# Side-chain swaps in a minibinder against a bacterial protein

The target is a bacterial nuclease-associated modular DNA-binding 1 domain-containing protein.

Target sequence: MQMQLPIFPNTTRLINSSVGIFEKDDLVYYLHNGSPIHCHDKNDLNSYRYITADLVVSGLCRPSEIAKTFGVSNRNIQRYAKALREKGASWFFSREENRGRAHKITDDVLKDAQQMIDDFYSVRDVARLLSVTEGALRYHIKKGNIKKKWKL

Starting binder sequence: GDDEILELAQIAGEFYIQALDKEDLIKMYFKPIKKLYKKVSPEQRKEFKKFVKEEGKGKTFKDLFKELDN

The two are predicted to dock like this:
Amino acid sequence: MQMQLPIFPNTTRLINSSVGIFEKDDLVYYLHNGSPIHCHDKNDLNSYRYITADLVVSGLCRPSEIAKTFGVSNRNIQRYAKALREKGASWFFSREENRGRAHKITDDVLKDAQQMIDDFYSVRDVARLLSVTEGALRYHIKKGNIKKKWKL
Amino acid sequence: GDDEILELAQIAGEFYIQALDKEDLIKMYFKPIKKLYKKVSPEQRKEFKKFVKEEGKGKTFKDLFKELDN
């Protein structure tokens, strides 16, 4: 069931030619050809991960398009899409699965964190986007498991 | 305006109705609905409830409406 949306005052941003997003009052709306297909609270990362996985699984977006739009790892988008195919929506909303030890500090997460630090993302943004704490990232930077380069 | 906020709430309400069979997804839409519902007038809240009842014909929303008014 689809409904046409009026033009909203906030800026619309395109993921690709047919799928866009806009944010208003801390809510993120996803549009397909102008029609809303999903929404979530800006701070609801579980819904964000589910919706982006669904966009890939349904064929509406490529993982690289989502990664570019949100400034996140292509690898994580592919992982979320794989999780949706294999485990369904429950994987995204179970606290045990989302709080699994592998999600917080795995080698894959450290590699993604290193790449984002190399691209001069702030530690806060890296923590938010990878679903780890700033403290965990700072600990790994202090121990030398993540090397921080300074922008000159 | 307030009319745009009511329309966004109705859209989120439609997603909630479509998610009723999928318990994992239904919670995803509650917070957006509550946030928008709190921003509209009491009269528009009545209009929202009417919309949800009409679109979700054959289903009950008493618990949703109770939680929204908290």

All structures and binding changes described here are computational predictions, not experimental observations.

## Round 1: L8M/K35S

Swapping L8M in the binder's first helix together with K35S in its second decreases predicted affinity. In the starting design, L8 rests against target Y29, while K35 touches target L27 and forms a salt bridge with target D41. Serine cannot supply that charge, but the variant has no reliable modelled position, and the effects of the two swaps cannot be separated. The starting design remains the parent.

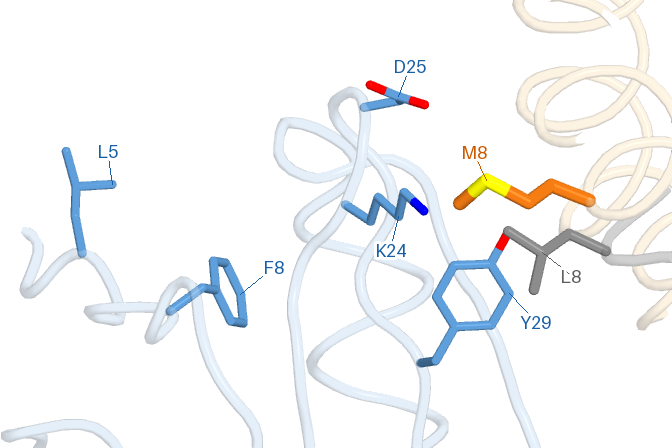
Binder swap L8M, with the old side chain in gray, the new one in orange, and target L5, F8, K24, D25 and Y29 in blue. Here and below, any dashes link polar atoms that lie close in one sampled model; the description keeps to bonds found in a majority of the models.

## Round 2: M28I

Predicted affinity decreases with M28I in helix 2. The parent's methionine nestles against target S47, Y50 and I51. Isoleucine is also hydrophobic, but it is shorter and branches near the backbone, so it may fit this patch less well. The variant cannot be placed with confidence, and methionine stays.

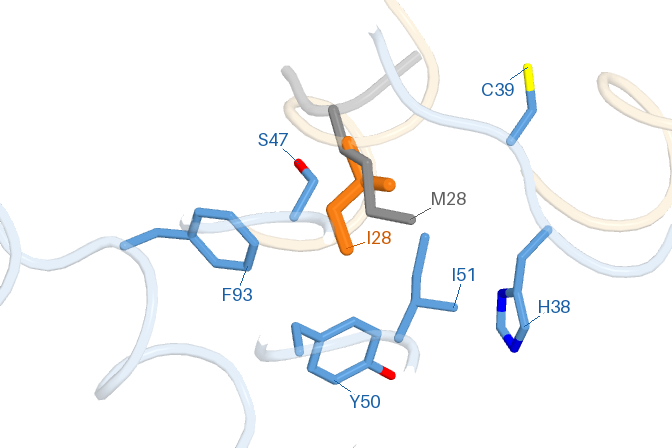
Binder swap M28I, shown with target residues including S47, Y50 and I51.

## Round 3: E14M/L25P

E14M/L25P, which alters helix 1 and the following loop, increases predicted affinity. Binder P25 keeps the leucine's contacts with target Y50 and F93 and adds target A89, while binder K35 loses contact with target L27. Position 14 has no consistent partner before or after the swap.

Proline may stiffen the loop while presenting a compact nonpolar ring to the aromatic patch, although neither swap can be credited alone. Both pass into the new parent.

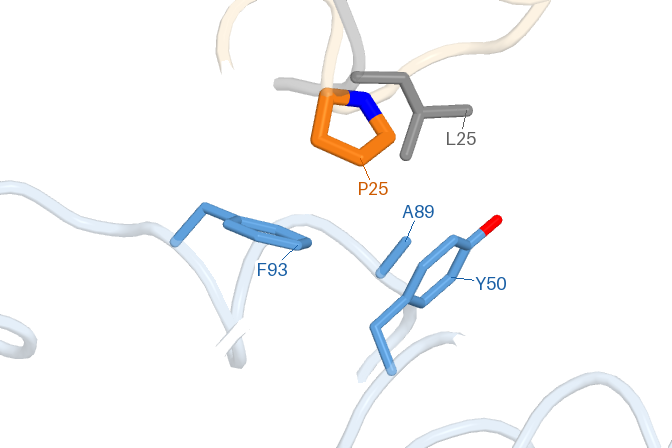
Binder swap L25P beside target Y50, A89 and F93.

## Round 4: L8G

With L8G in helix 1, predicted affinity decreases, and the swap is dropped. In this parent L8 lies against target L5, whereas glycine only grazes target Y29. Elsewhere, binder K35 gains a salt bridge to target D26 and binder K39 loses its bridge to target D25. Glycine removes nonpolar surface and tends to loosen helices, and either effect could contribute.

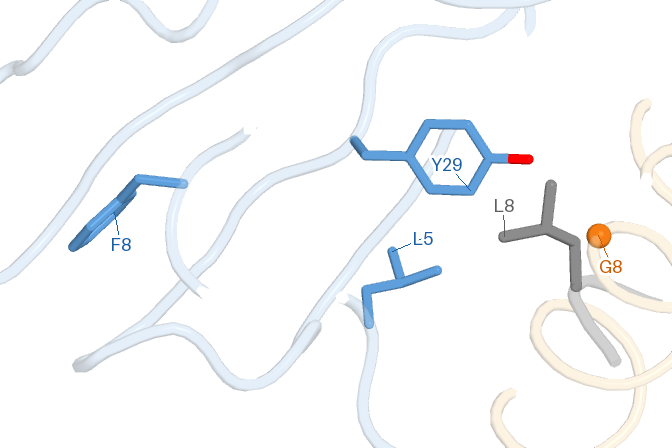
Binder swap L8G with target L5, F8 and Y29.

## Round 5: F15L

The helix 1 swap F15L increases predicted affinity and is carried forward. Phenylalanine covers target P36, I37, H38 and C39, and leucine retains all but P36. Since no contact is added, the gain may reflect an easier fit of the smaller hydrophobic side chain against this strand, or leucine's stronger helix preference.

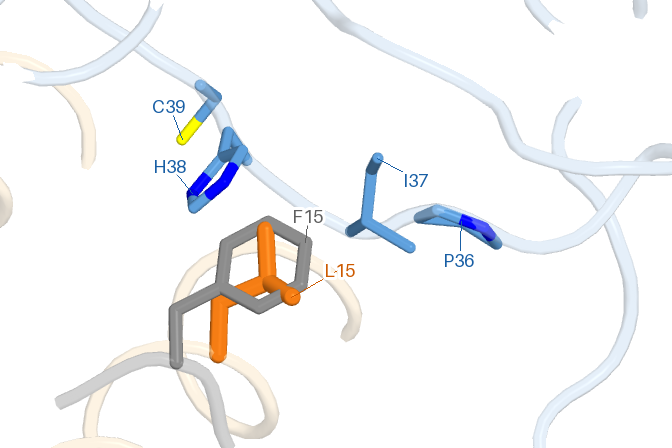
Binder swap F15L alongside target P36, I37, H38 and C39.

## Round 6: L15Q

Predicted affinity decreases sharply when the same position takes the swap L15Q. The parent's leucine sits against target I37, H38 and C39, while the variant yields no dependable binding arrangement. Burying a polar amide here is probably costly, which fits both leucine and phenylalanine being better accommodated. Leucine is retained.

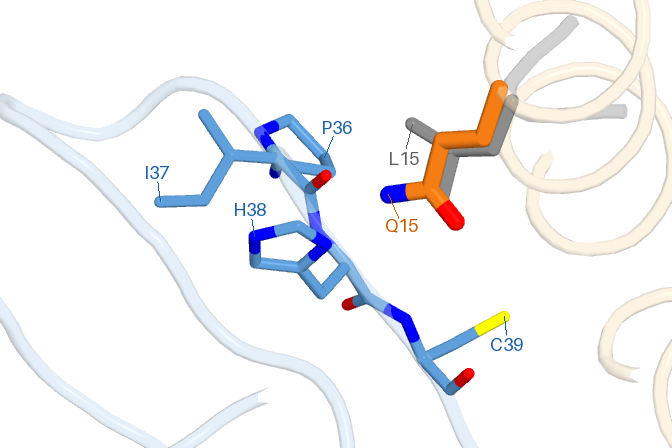
Binder swap L15Q alongside target P36, I37, H38 and C39.

## Round 7: K39F

K39F, in helix 2, decreases predicted affinity and is set aside. The lysine's salt bridge with target D25 disappears, and phenylalanine finds no lasting partner, although binder L8 gains contact with target I7. An aromatic ring seems to have little to offer this acidic target loop.

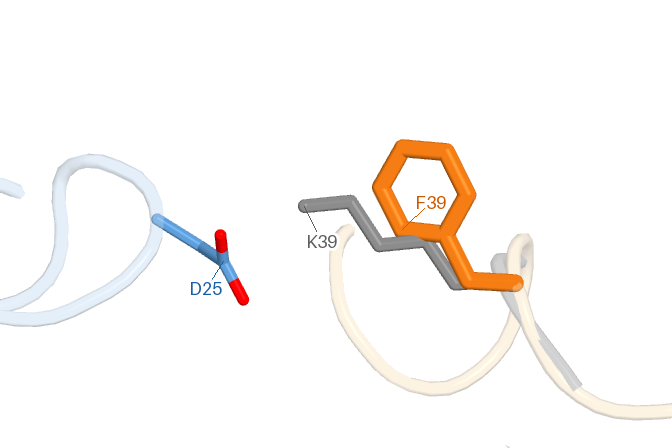
Binder swap K39F near target D25.

## Round 8: I5T

A large decrease in predicted affinity follows I5T, early in helix 1, so the parent is unchanged. Neither side chain engages the target steadily, yet contacts move elsewhere. Binder I11 gains target Y29, and the binder's own Y29 gains packing and a hydrogen bond with target H38. Meanwhile, binder P25 loses target Y50, and binder K31 loses its packing and salt bridge with target D41. Isoleucine may therefore act indirectly, by supporting the binder's fold.

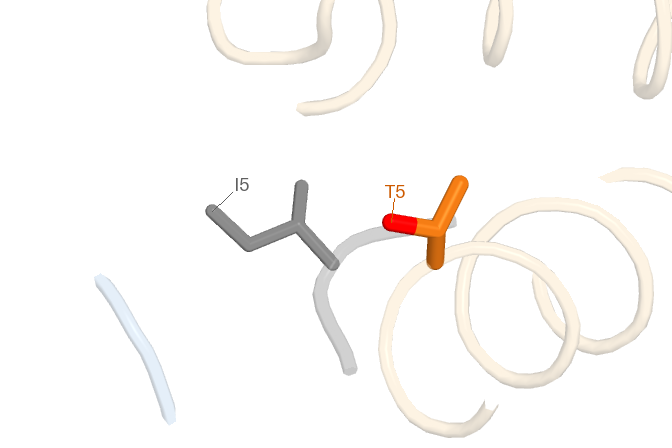
Binder swap I5T, with the old binder superimposed on the new pose and no target residue close enough to draw.

## Round 9: D21I

Predicted affinity increases with D21I, late in helix 1, and the swap joins the parent. Neither aspartate nor isoleucine makes a persistent contact with the target, so the contacts do not explain the gain. Removing a negative charge or improving packing within the binder are possible causes.

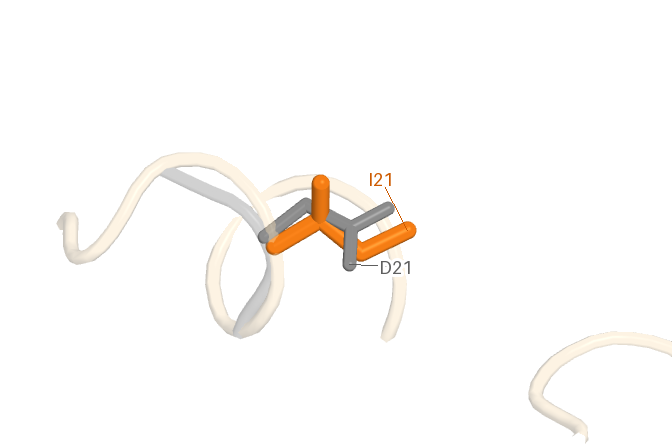
Binder swap D21I, with no target residue near enough to show.

## Round 10: I11A/P25L

Combining I11A in helix 1 with the loop reversion P25L greatly decreases predicted affinity. In the parent, I11 meets target M3, L5 and P36, and P25 meets target Y50, A89 and F93. The variant's placement is uncertain. Alanine offers less hydrophobic surface and leucine frees the loop backbone, so both patches may suffer, but each swap's share is unknown. Neither is kept.

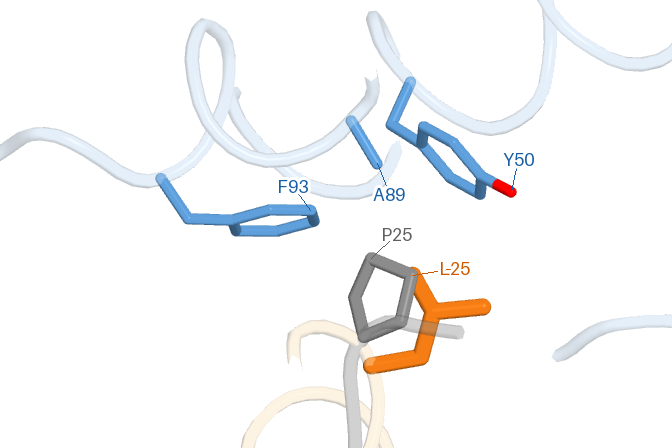
Binder swap P25L beside target Y50, A89 and F93.

## Round 11: L36F

L36F in helix 2 strongly decreases predicted affinity and is discarded. Phenylalanine preserves the leucine's contact with target L27 and also reaches target Y29. Binder L8 gains target K24, while binder I11 trades target L5 for target Y29. The larger ring may crowd the interface, suggesting that added contacts need not mean a better fit.

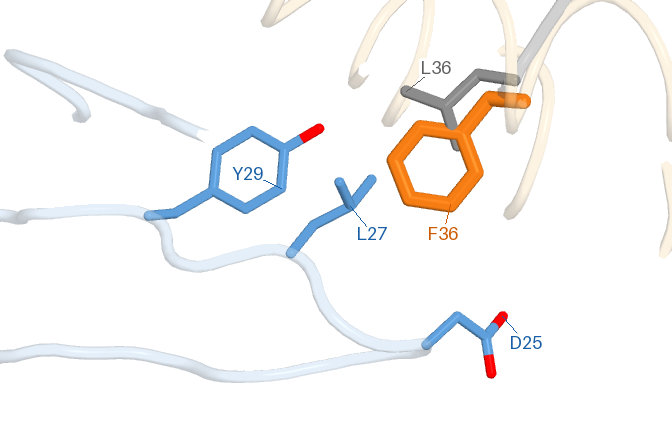
Binder swap L36F with target D25, L27 and Y29.

## Round 12: P32V

With P32V in helix 2, predicted affinity increases, and the variant becomes the parent. Valine touches target L27, C39 and H40 just as proline does, but the binder repositions. Target Y29 gains a backbone hydrogen bond with binder L8 and a contact with binder I11, while binder Y29 forms a hydrogen bond to target H38. Binder I11 leaves target L5, and binder K31 gives up its packing and salt bridge with target D41.

Valine restores the backbone NH that proline lacks, which may let the helix settle more favorably while keeping a small nonpolar group here.

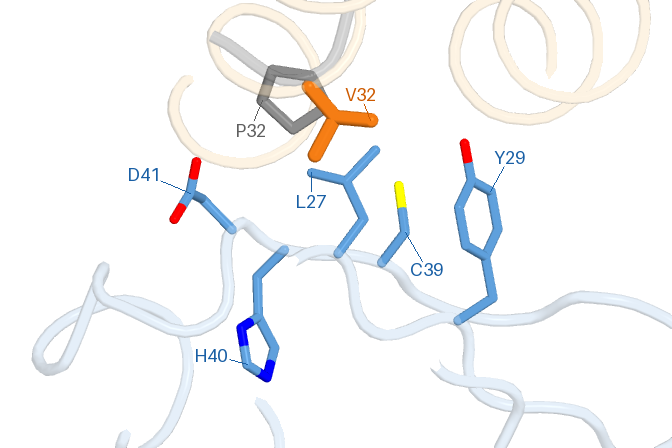
Binder swap P32V among target L27, Y29, C39, H40 and D41.

## Round 13: K59E

The charge reversal K59E, in a binder loop, decreases predicted affinity steeply. K59 has no regular target partner, and the variant cannot be positioned reliably, so direct contacts offer no explanation. An effect on the binder's fold or overall charge is possible. The parent keeps lysine.

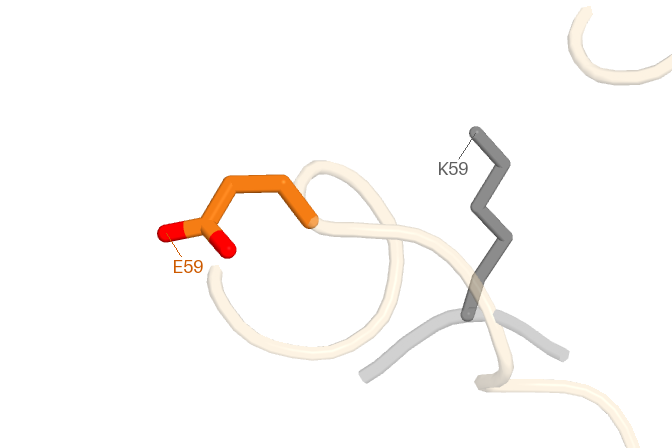
Binder swap K59E, with the variant overlaid on the parent's pose and no target residue within drawing distance.

## Round 14: E7M

Predicted affinity decreases markedly with E7M in helix 1, and the swap is not retained. Glutamate only brushes target I7, and methionine makes similarly faint contact with target F8. The binder shifts, losing the backbone hydrogen bond between its L8 and target Y29 and the salt bridge between its K31 and target D44. This rearrangement probably matters more than the local contact.

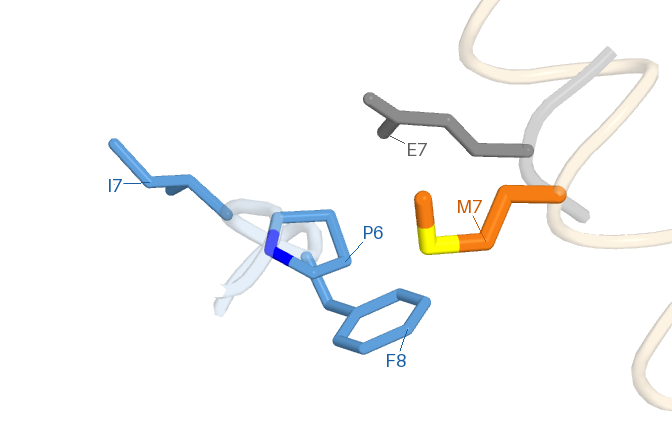
Binder swap E7M near target P6, I7 and F8.

## Round 15: K39R

K39R in helix 2 produces a large decrease in predicted affinity. In this parent, lysine makes only glancing contact with target D25, and the arginine variant gives no trustworthy arrangement. The contacts do not account for so large an effect. Since both phenylalanine and arginine fare worse, positive charge alone seems insufficient, and lysine stays.

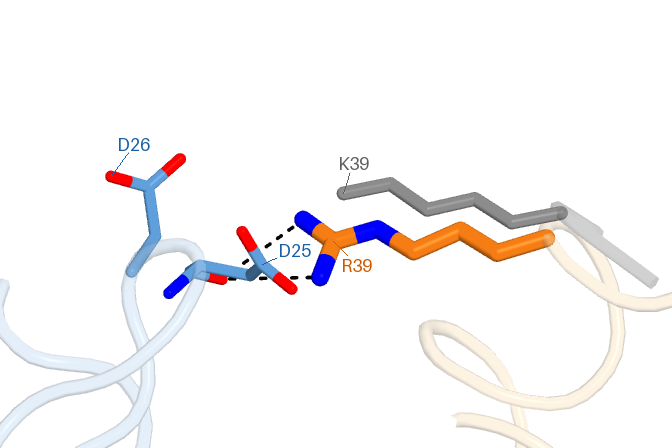
Binder swap K39R near target D25 and D26.

## Round 16: Q18R

Introducing Q18R into helix 1 greatly decreases predicted affinity. Glutamine has no sustained target contact, and the variant's binding position is unresolved. A longer, charged side chain might disturb the neighboring patch around binder L15, but the contacts do not establish this. The parent is unchanged.

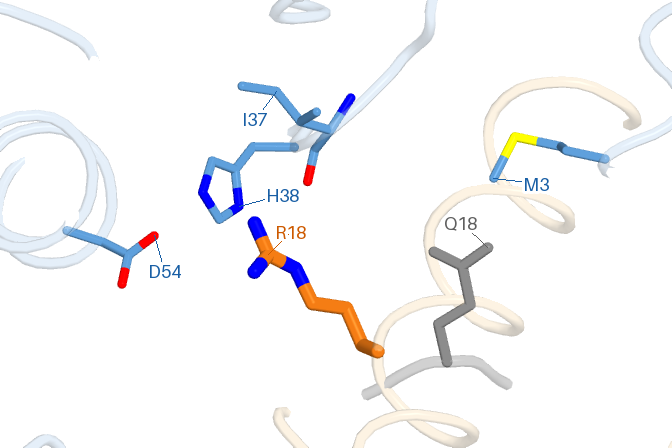
Binder swap Q18R, with the variant overlaid on the parent's pose beside target M3, I37, H38 and D54.

## Round 17: Q18R/K59E

When the two swaps are combined as Q18R/K59E, predicted affinity decreases sharply. Unlike glutamine, R18 forms hydrogen bonds with target H38 and the backbone of target I37, plus a salt bridge with target D54. Binder position 59 still lacks a steady partner.

The binder moves, and its M28 gains target F93. However, target Y29 loses its backbone hydrogen bond with binder L8 and its contact with binder I11, and the bridge from binder K31 to target D44 breaks. The new polar interactions apparently fail to offset the costs. Each swap also lowers predicted affinity alone, and neither is adopted.

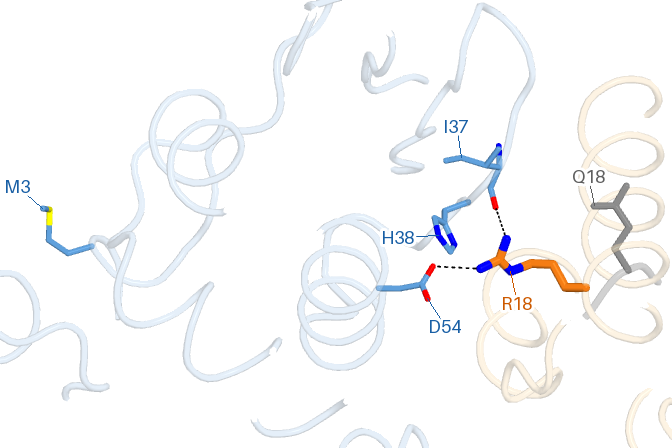
Binder swap Q18R with target M3, I37, H38 and D54.

## The final design

The best design is the parent established in round 12. It carries E14M/F15L/D21I/L25P/P32V, has a confidently modelled interface, and shows a large increase in predicted affinity over the start.

Final binder sequence: GDDEILELAQIAGMLYIQALIKEDPIKMYFKVIKKLYKKVSPEQRKEFKKFVKEEGKGKTFKDLFKELDN

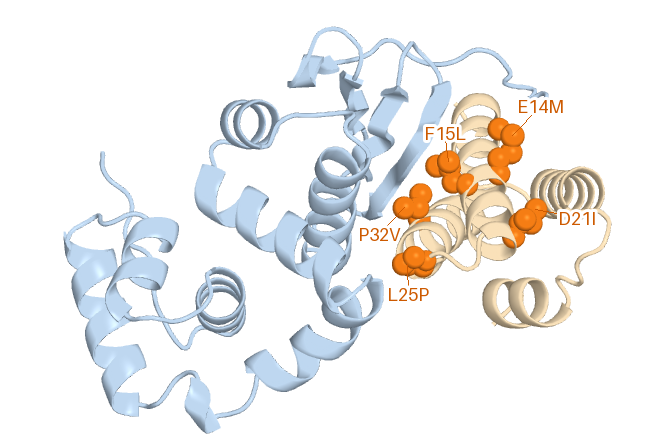
The whole final complex, with the target in pale blue, the binder in pale orange, and side chains that differ from the start as orange spheres.

## What this target wants from a binder

The predictions favor moderately sized aliphatic side chains along the target's strands. From helix 1, L8 meets target F22 and Y29, I11 meets target Y29 and P36, and L15 covers target I37, H38 and C39. From helix 2, V32 fits against target L27, C39 and H40, with L36 also on target L27. The target's helices appear to suit a compact P25 against target Y50, A89 and F93, and a flexible M28 against target S47, Y50 and I51. In the final model, M14 also reaches target M3.

Polar interactions complete the modelled interface. Binder Y29 hydrogen-bonds to target H38, while binder E4, K31 and K35 form salt bridges with target K24, D44 and D41, respectively.

On the binder, the predictions disfavor glycine at position 8, a polar amide at 15, isoleucine at 28, and aromatic bulk in place of leucine at 15 or 36. Proline appears to suit the loop at 25, but valine is preferred within the helix at 32. Positions with little or no target contact also matter: the predictions favor isoleucine at 21 and retaining I5, E7, Q18, K39 and K59 over the replacements tried.